Mutating a nanobody against a bacterial peptidyl-prolyl cis-trans isomerase

The target is a bacterial peptidyl-prolyl cis-trans isomerase: MPLSESDQPYIKTASGLEYRSLEEGQGEKPEASSTVTVHYMGCFEDGEQFDSSYDRDEPTTFPLSGVIPGWTEGLQLMSSGSKYQFRIPYDLGYGEAGYSGVIPPKATLYFEIELISFK

The starting nanobody, numbered sequentially rather than by an antibody scheme: QVQLVESGGGMVQPGGSLRLSCAASGFTFSAYYMSWVRRAPGKGPEWVSTINYNGSRISYADSVKGRFTISRDNAKNTLYLQMNSLKPEDTALYYCARILLISQEGGIDHWGQGTQVTVSS

In silico complex, binder last:
């Protein structure tokens, strides 16, 4: 599934994470200790998808303490019901080494994330 | 319940071939990256090969490149490893693994029980 199109520029945080909102939810936002339930897709700069919960027809639950740093920071910007896109530089992703057979070294990762709920 | 069941192991002479299978059930197989991982006697897990959901991206450990071929049949929910030109150092318990990248566990969230491959004269 490709990233949704958007005219909005990415906003860069102090860490170098870049994000933009496609839809805004309401209410509180997760903390670094939260467990989130999301729909998401991840792709490379060229648009090739490497992961998608939509293809599984099932949301996925992650503790924010147990994911890549770009996710930990990014999900804390979102209220439930939000849909954001993220551009994650490699130092907030899988680093210079990448992940064998899936993520190349120094990869910039793009995510579209729909936050369903958290606790 | 996610299940991964490996088969096709056995004893074979050096230079021989084996084809491993992994039957998957309890999840949408075609939506996951899958890997083969092996454990030689007295050693920890060693990554062998990974295949993406449709086979368009495949990677191998250097020790098996040119000899092993990973493939999948999404209609049959089955992962395969064709092993040719087998060497004694390929002797190991071979595991099928399901990959979920964002998790801390190095992307592997489920393992099978393994199938034994023994390469000896």
């Amino acid at each position: 599934m490709p990233l949704s199109e958007s005219d909005q520029p990415y906003i860069k945080t102090a860490s170098g994470l870049e994000y933009r909102s496609l839809e805004e939810g309401q209410g509180e936002k997760p903390e670094a200790s939260s467990t989130v339930t999301v729909h998401y897709m991840g792709c490379f700069e060229d648009g090739e998808q490497f992961d998608s919960s939509y293809d599984r027809d099932e949301p996925t639950t992650f503790p924010l303490s147990g994911v890549i740093p770009g996710w930990t920071e990014g999900l804390q910007l979102m209220s439930s019901g939000s849909k954001y896109q993220f551009r994650i530089p490699y130092d907030l992703g899988y680093g210079e080494a990448g992940y064998s057979g899936v993520i190349p070294p120094k990869a910039t990762l793009y995510f579209e994330i729909e936050l369903i709920s958290f606790k | 319940q996610v299940q991964l069941v490996e088969s096709g192991g056995g004893m074979v002479q050096p230079g021989g071939s084996l084809r491993l299978s992994c039957a998957a059930s309890g999840f949408t197989f075609s939506a996951y990256y899958m890997s083969w991982v092996r454990r030689a006697p007295g050693k920890g897990p060693e990554w062998v090969s990974t295949i993406n959901y449709n086979g368009s991206r495949i990677s191998y450990a250097d020790s098996v490149k040119g000899r092993f071929t990973i493939s999948r049949d999404n209609a049959k929910n089955t992962l395969y490893l064709q092993m040719n030109s087998l060497k004694p150092e390929d002797t190991a318990l071979y595991y099928c693994a399901r990959i979920l990248l964002i998790s801390q566990e190095g992307g592997i969230d489920h393992w099978g029980q393994g199938t034994q491959v023994t390469v000896s004269s």

Every structure and outcome here comes from computed models of the complex, not from measurement.

1. Problem: Compare the variant taking threonine 28 to tyrosine, in CDR1, with its parent, the starting nanobody: which is predicted to bind more tightly? Solution: Neither; they look equivalent, and the parent stays. Thr28 has no stable contact, and tyrosine only grazes target Asp55, so the ring seems to add little.

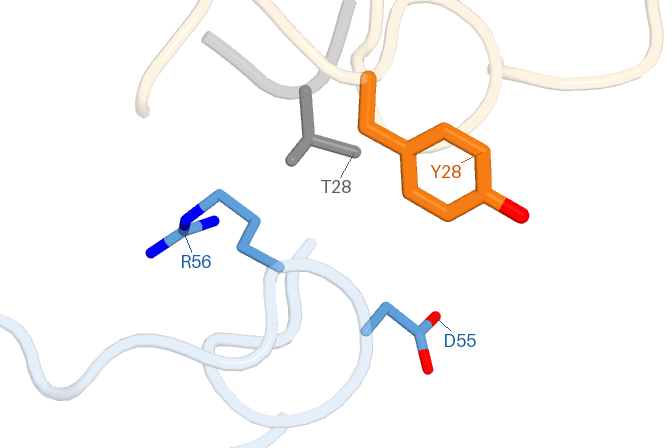
Threonine 28 to tyrosine beside target Asp55 and Arg56, with the old side chain gray, the new one orange and target residues blue. Dashes in these pictures mark polar contacts in a single prediction; only those that persist from model to model count as bonds in the text.

2. Problem: True or false: mutating tyrosine 32 to methionine in CDR1 and arginine 57 to lysine in CDR2 would improve predicted binding. Solution: False; variant and parent tie, and neither mutation is kept. Methionine still rests against target Arg56. Lysine loses target Phe44 but keeps the salt bridge to target Glu48, suggesting that either positive side chain can serve.

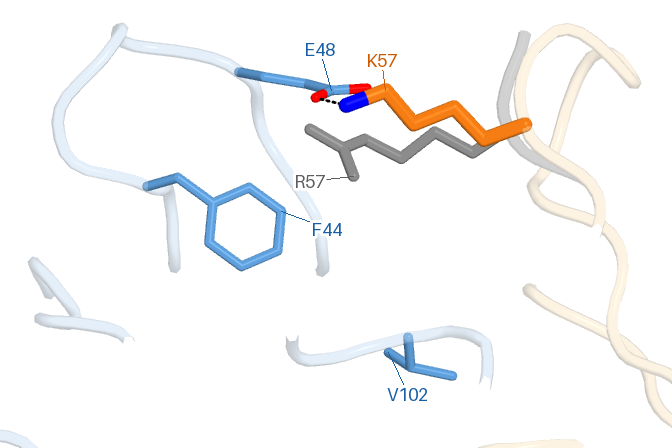
Arginine 57 to lysine, with target Phe44, Glu48 and Val102.

3. Problem: In your opinion, does serine 103 to leucine, in CDR3, push predicted affinity up or down? Solution: Up, and this variant becomes the parent. Serine only brushes target Phe62 and Gly66, whereas leucine settles against Phe62, whose ring probably prefers a nonpolar neighbour. Binder Ser59 also shifts its hydrogen bond from the backbone of target Gly101 to that of Ser100.

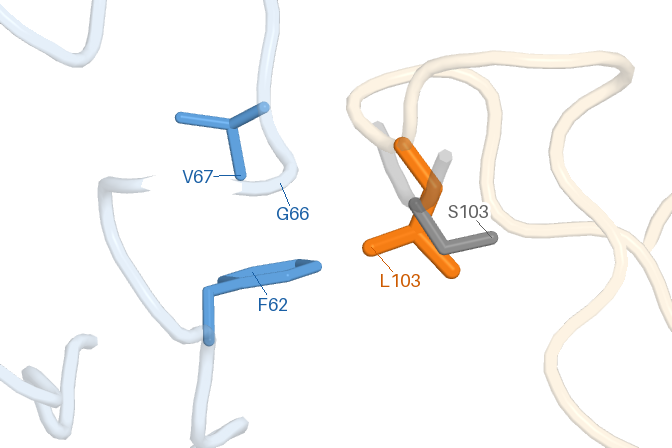
Serine 103 to leucine, with target Phe62, Gly66 and Val67.

4. Problem: What do serine 59 to tyrosine in CDR2 and leucine 100 to tryptophan in CDR3 do to predicted affinity? Solution: They lower it sharply, and both are dropped. Tyrosine still touches target Gly101 but loses serine's hydrogen bond to the target Ser100 backbone. Tryptophan keeps target Phe62, adding contact with Thr60 and a hydrogen bond to Tyr40. Added bulk may fit poorly, but neither mutation can be blamed alone.

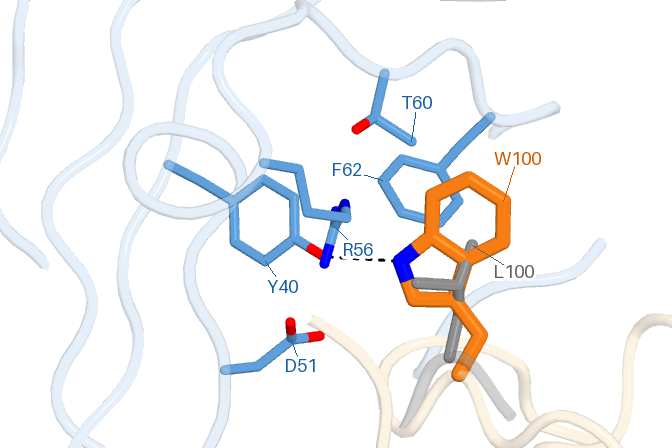
Leucine 100 to tryptophan, with target Tyr40, Thr60 and Phe62.

5. Problem: Is predicted binding preserved with serine 59 to glutamine and, in CDR3, glutamine 104 to histidine? Solution: No, it is reduced, and the parent stands. Histidine retains the contacts with target Gly66 and Val67, while binder Gln59 loses the hydrogen bond to target Ser100. That loss recurs from the previous variant, hinting that small serine suits position 59, though neither variant isolates it.

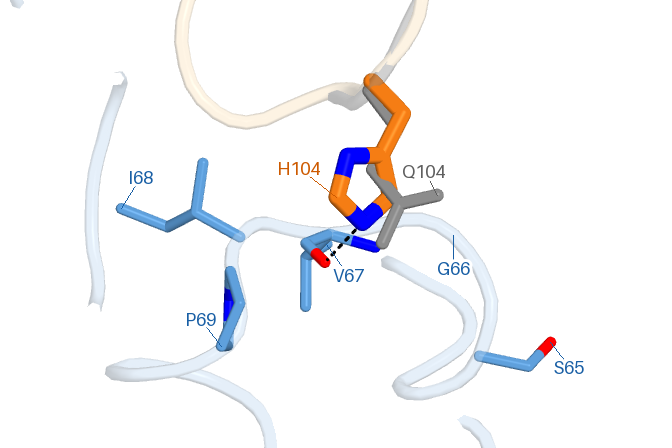
Glutamine 104 to histidine, with target Gly66, Val67 and Ile68.

6. Problem: Should isoleucine 99 to threonine and glutamine 104 to leucine, both in CDR3, go into affinity maturation? Solution: Yes; together they boost predicted binding and enter the parent. Position 99 has no lasting target contact either way. Leucine gives up a hydrogen bond to the target Val67 backbone but extends its packing from Gly66 and Val67 to Ile68, plausibly suiting this nonpolar stretch. Elsewhere, binder Thr50 replaces Gly106 in hydrogen bonding to target Tyr99, and binder Arg57 gains target Val102. The credit belongs to the pair.

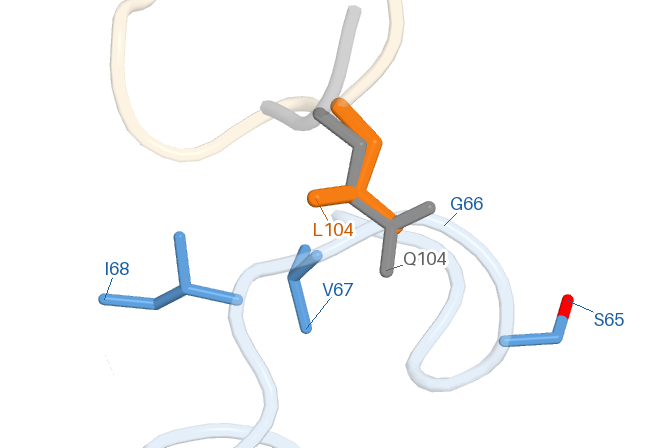
Glutamine 104 to leucine, with target Gly66, Val67 and Ile68.

7. Problem: Compare the tyrosine 32 to phenylalanine variant with the parent: which is expected to bind more tightly? Solution: The parent, so tyrosine stays. Both rings lie against target Arg56, so the contacts do not explain the loss. The missing hydroxyl is a tempting answer, but methionine also lacks it and is tolerated in the double mutation of variant 2.

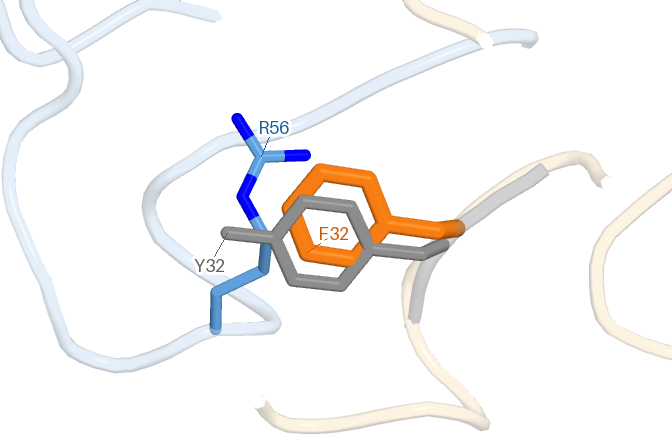
Tyrosine 32 to phenylalanine, with target Arg56.

8. Problem: True or false: the leucine 100 to asparagine variant would outperform the parent in modelled binding. Solution: False; they tie, and leucine remains. Asparagine keeps target Phe62 and trades contact with Thr60 for a hydrogen bond to Tyr40, while binder Leu101 loses target Val102. The polar gain may offset the lost packing.

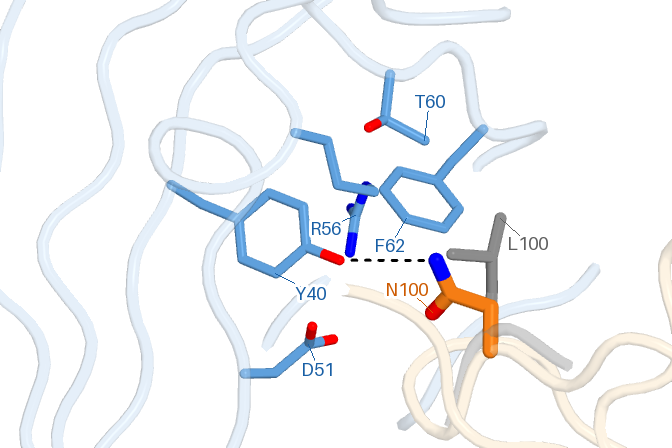
Leucine 100 to asparagine, with target Tyr40, Thr60 and Phe62.

9. Problem: Would you say arginine 57 to methionine moves computed affinity up or down? Solution: Down, so arginine is retained. Arginine forms a salt bridge with target Glu48, leans on Phe44 and Val102, and hydrogen bonds to the Val102 backbone; methionine merely skims all three. Since lysine is tolerated in variant 2, positive charge probably matters here.

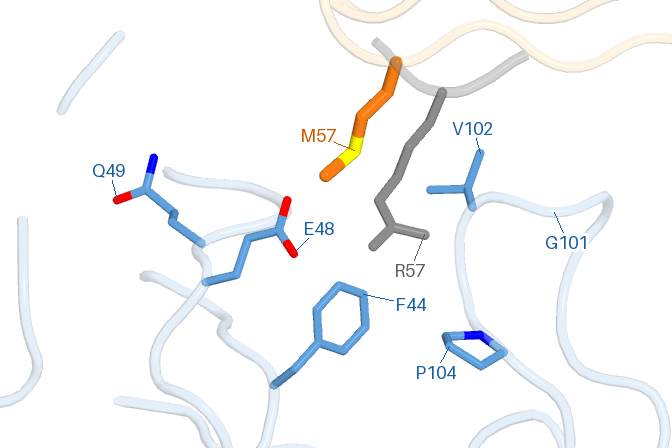
Arginine 57 to methionine, with target Phe44, Glu48 and Val102.

10. Problem: What does leucine 101 to phenylalanine, in CDR3, do to predicted affinity? Solution: It lowers it greatly, and the parent is unchanged. Phenylalanine keeps the backbone hydrogen bond to target Tyr94 and contact with Tyr99, but loses Val102 and Ile103. Binder Arg57 also stops packing against target Val102. A flat ring apparently cannot fit where branched leucine does.

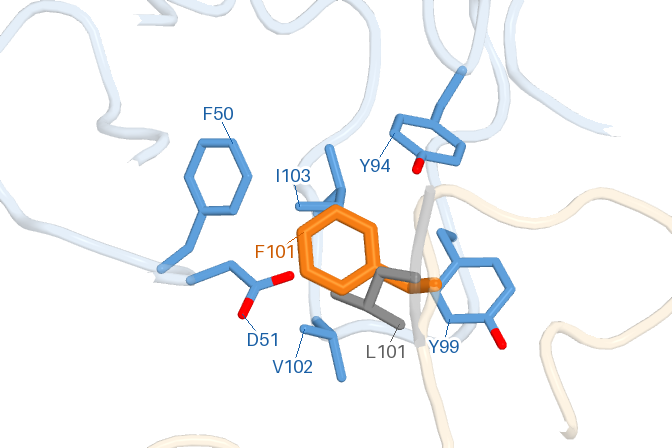
Leucine 101 to phenylalanine, with target Tyr94, Tyr99, Val102 and Ile103.

11. Problem: Is modelled binding preserved with alanine 31 to glycine, in CDR1? Solution: Preserved and improved, giving a new parent. Alanine's packing against target Asp55 and Arg56 gives way to a hydrogen bond from the glycine backbone to Arg56. Binder Thr28 now also touches that arginine and hydrogen bonds to its backbone. Removing the methyl group probably lets the loop settle closer.

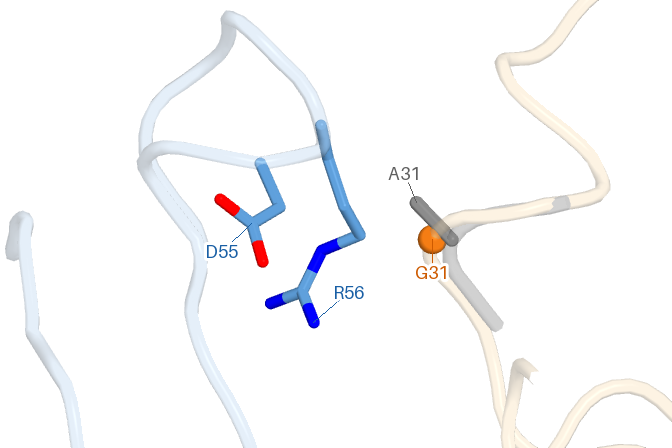
Alanine 31 to glycine, with target Asp55 and Arg56.

12. Problem: On this parent, should leucine 101 to phenylalanine go into affinity maturation? Solution: No; it severely undermines predicted binding. The ring now meets target Phe50, Asp51, Tyr94 and Ile103, but leaves Tyr99 and Val102. In both phenylalanine 101 variants, binder residues 101 and 57 lose their packing against target Val102, which new contacts seemingly cannot replace.

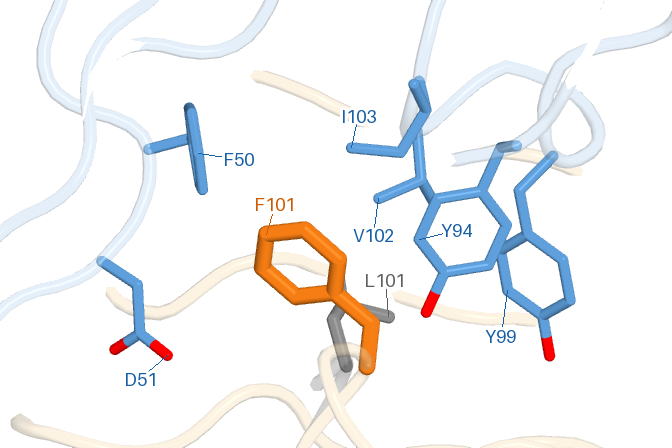
Leucine 101 to phenylalanine, with target Phe50, Asp51, Tyr94 and Val102.

13. Problem: Compare the parent with a variant taking glycine 31 to tyrosine and leucine 103 to valine: which is predicted to bind more tightly? Solution: The parent, by far, so it stays. Tyrosine touches target Arg56, but the hydrogen bonds to that residue from binder positions 31 and 28 vanish. Valine keeps target Phe62 and adds a backbone hydrogen bond to target Tyr94. Position 31 looks the likelier cause, though the pair cannot settle it.

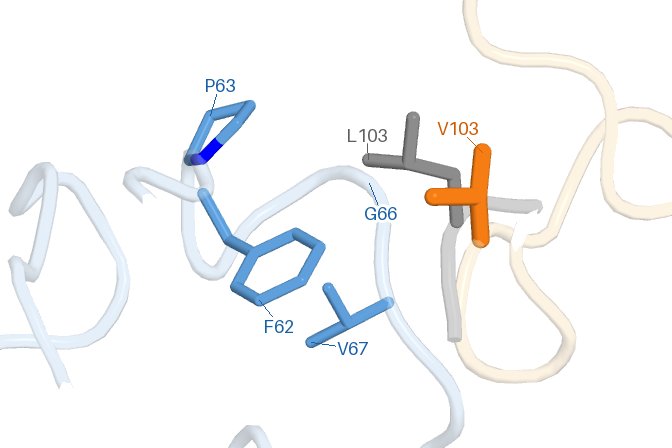
Leucine 103 to valine, with target Phe62, Pro63, Gly66 and Val67.

14. Problem: True or false: isoleucine 102 to proline, in CDR3, would beat the parent in computed binding. Solution: False; it underperforms and is discarded. Isoleucine sits among target Tyr40, Phe62, Val67, Trp71 and Phe111. Proline keeps the backbone hydrogen bond with target Ile68 but no longer reaches Val67 or Phe111, probably underfilling this hydrophobic pocket.

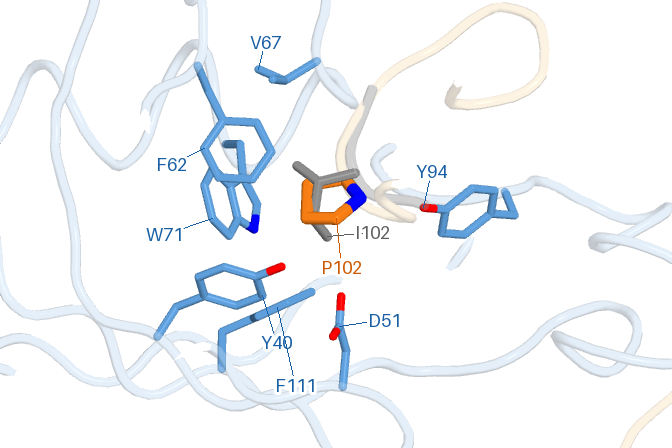
Isoleucine 102 to proline, with target Tyr40, Phe62, Val67, Trp71 and Phe111.

15. Problem: In your view, do tyrosine 33 to proline, in CDR1, and isoleucine 102 to leucine push predicted affinity up or down? Solution: Neither direction, it seems, and the parent is kept. Proline loses tyrosine's contacts with target Phe50 and Val102. Leucine occupies the pocket, exchanging target Val67 for Ile68 and adding a backbone hydrogen bond to Tyr94. Both mutations may be harmless, or a gain may mask a loss.

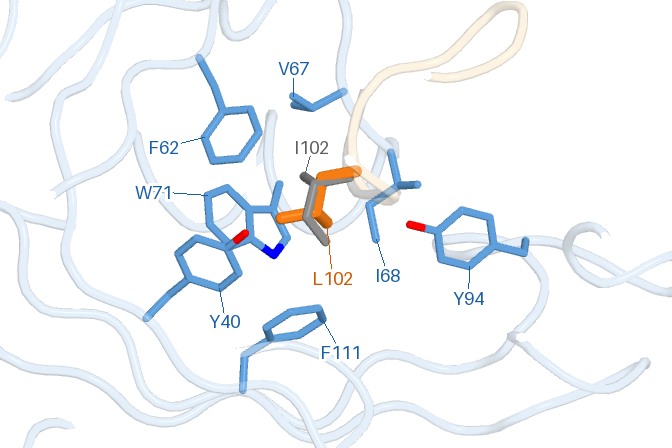
Isoleucine 102 to leucine, with target Tyr40, Phe62, Ile68, Trp71 and Phe111.

16. Problem: What does glycine 31 to tryptophan do to expected affinity? Solution: It lowers it steeply, so glycine stays. Tryptophan lies against target Arg56, but glycine's backbone hydrogen bond and binder Thr28's contacts with that arginine disappear. This single mutation echoes variant 13, supporting the inference that bulk here holds the loop away.

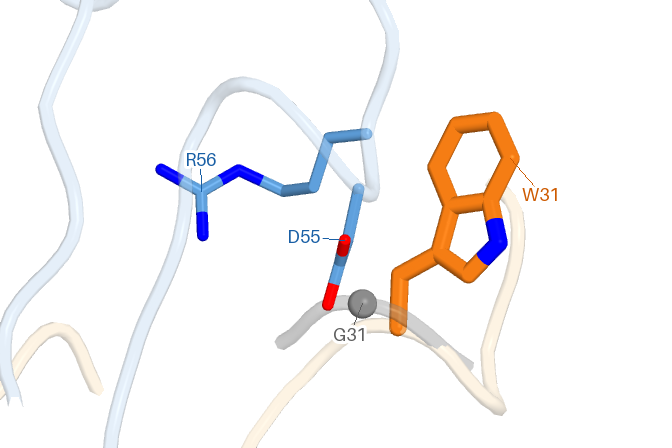
Glycine 31 to tryptophan, with target Asp55 and Arg56.

The best design overall is variant 11, predicted to bind far better than the start. It carries alanine 31 to glycine, isoleucine 99 to threonine, serine 103 to leucine and glutamine 104 to leucine: QVQLVESGGGMVQPGGSLRLSCAASGFTFSGYYMSWVRRAPGKGPEWVSTINYNGSRISYADSVKGRFTISRDNAKNTLYLQMNSLKPEDTALYYCARTLLILLEGGIDHWGQGTQVTVSS

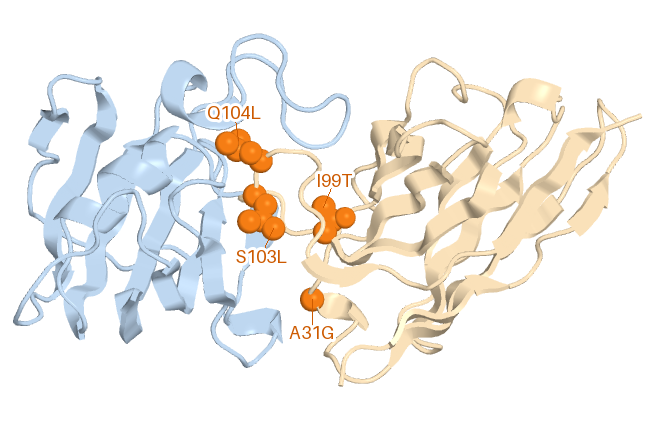
The final complex, with the target pale blue, the binder pale orange and side chains that differ from the start as orange spheres.

What, then, does this target want? The predictions favor aliphatic side chains along CDR3: Leu101 against target Tyr99, Val102 and Ile103; isoleucine, or perhaps leucine, at 102 in the aromatic pocket; and Leu103 on target Phe62. Binder Leu104, favored together with Thr99, covers target Gly66 to Ile68, while binder position 100 accepts leucine or asparagine. Around this core, the models favor glycine at 31 and tyrosine at 32 beside target Arg56, a positive charge at 57 facing target Glu48, and probably serine at 59.

In the binder, the predictions argue against bulk at 31, phenylalanine at 32 or 101, uncharged methionine at 57 and proline at 102. Tryptophan at 100 and larger residues at 59 remain suspect, but only from paired mutations.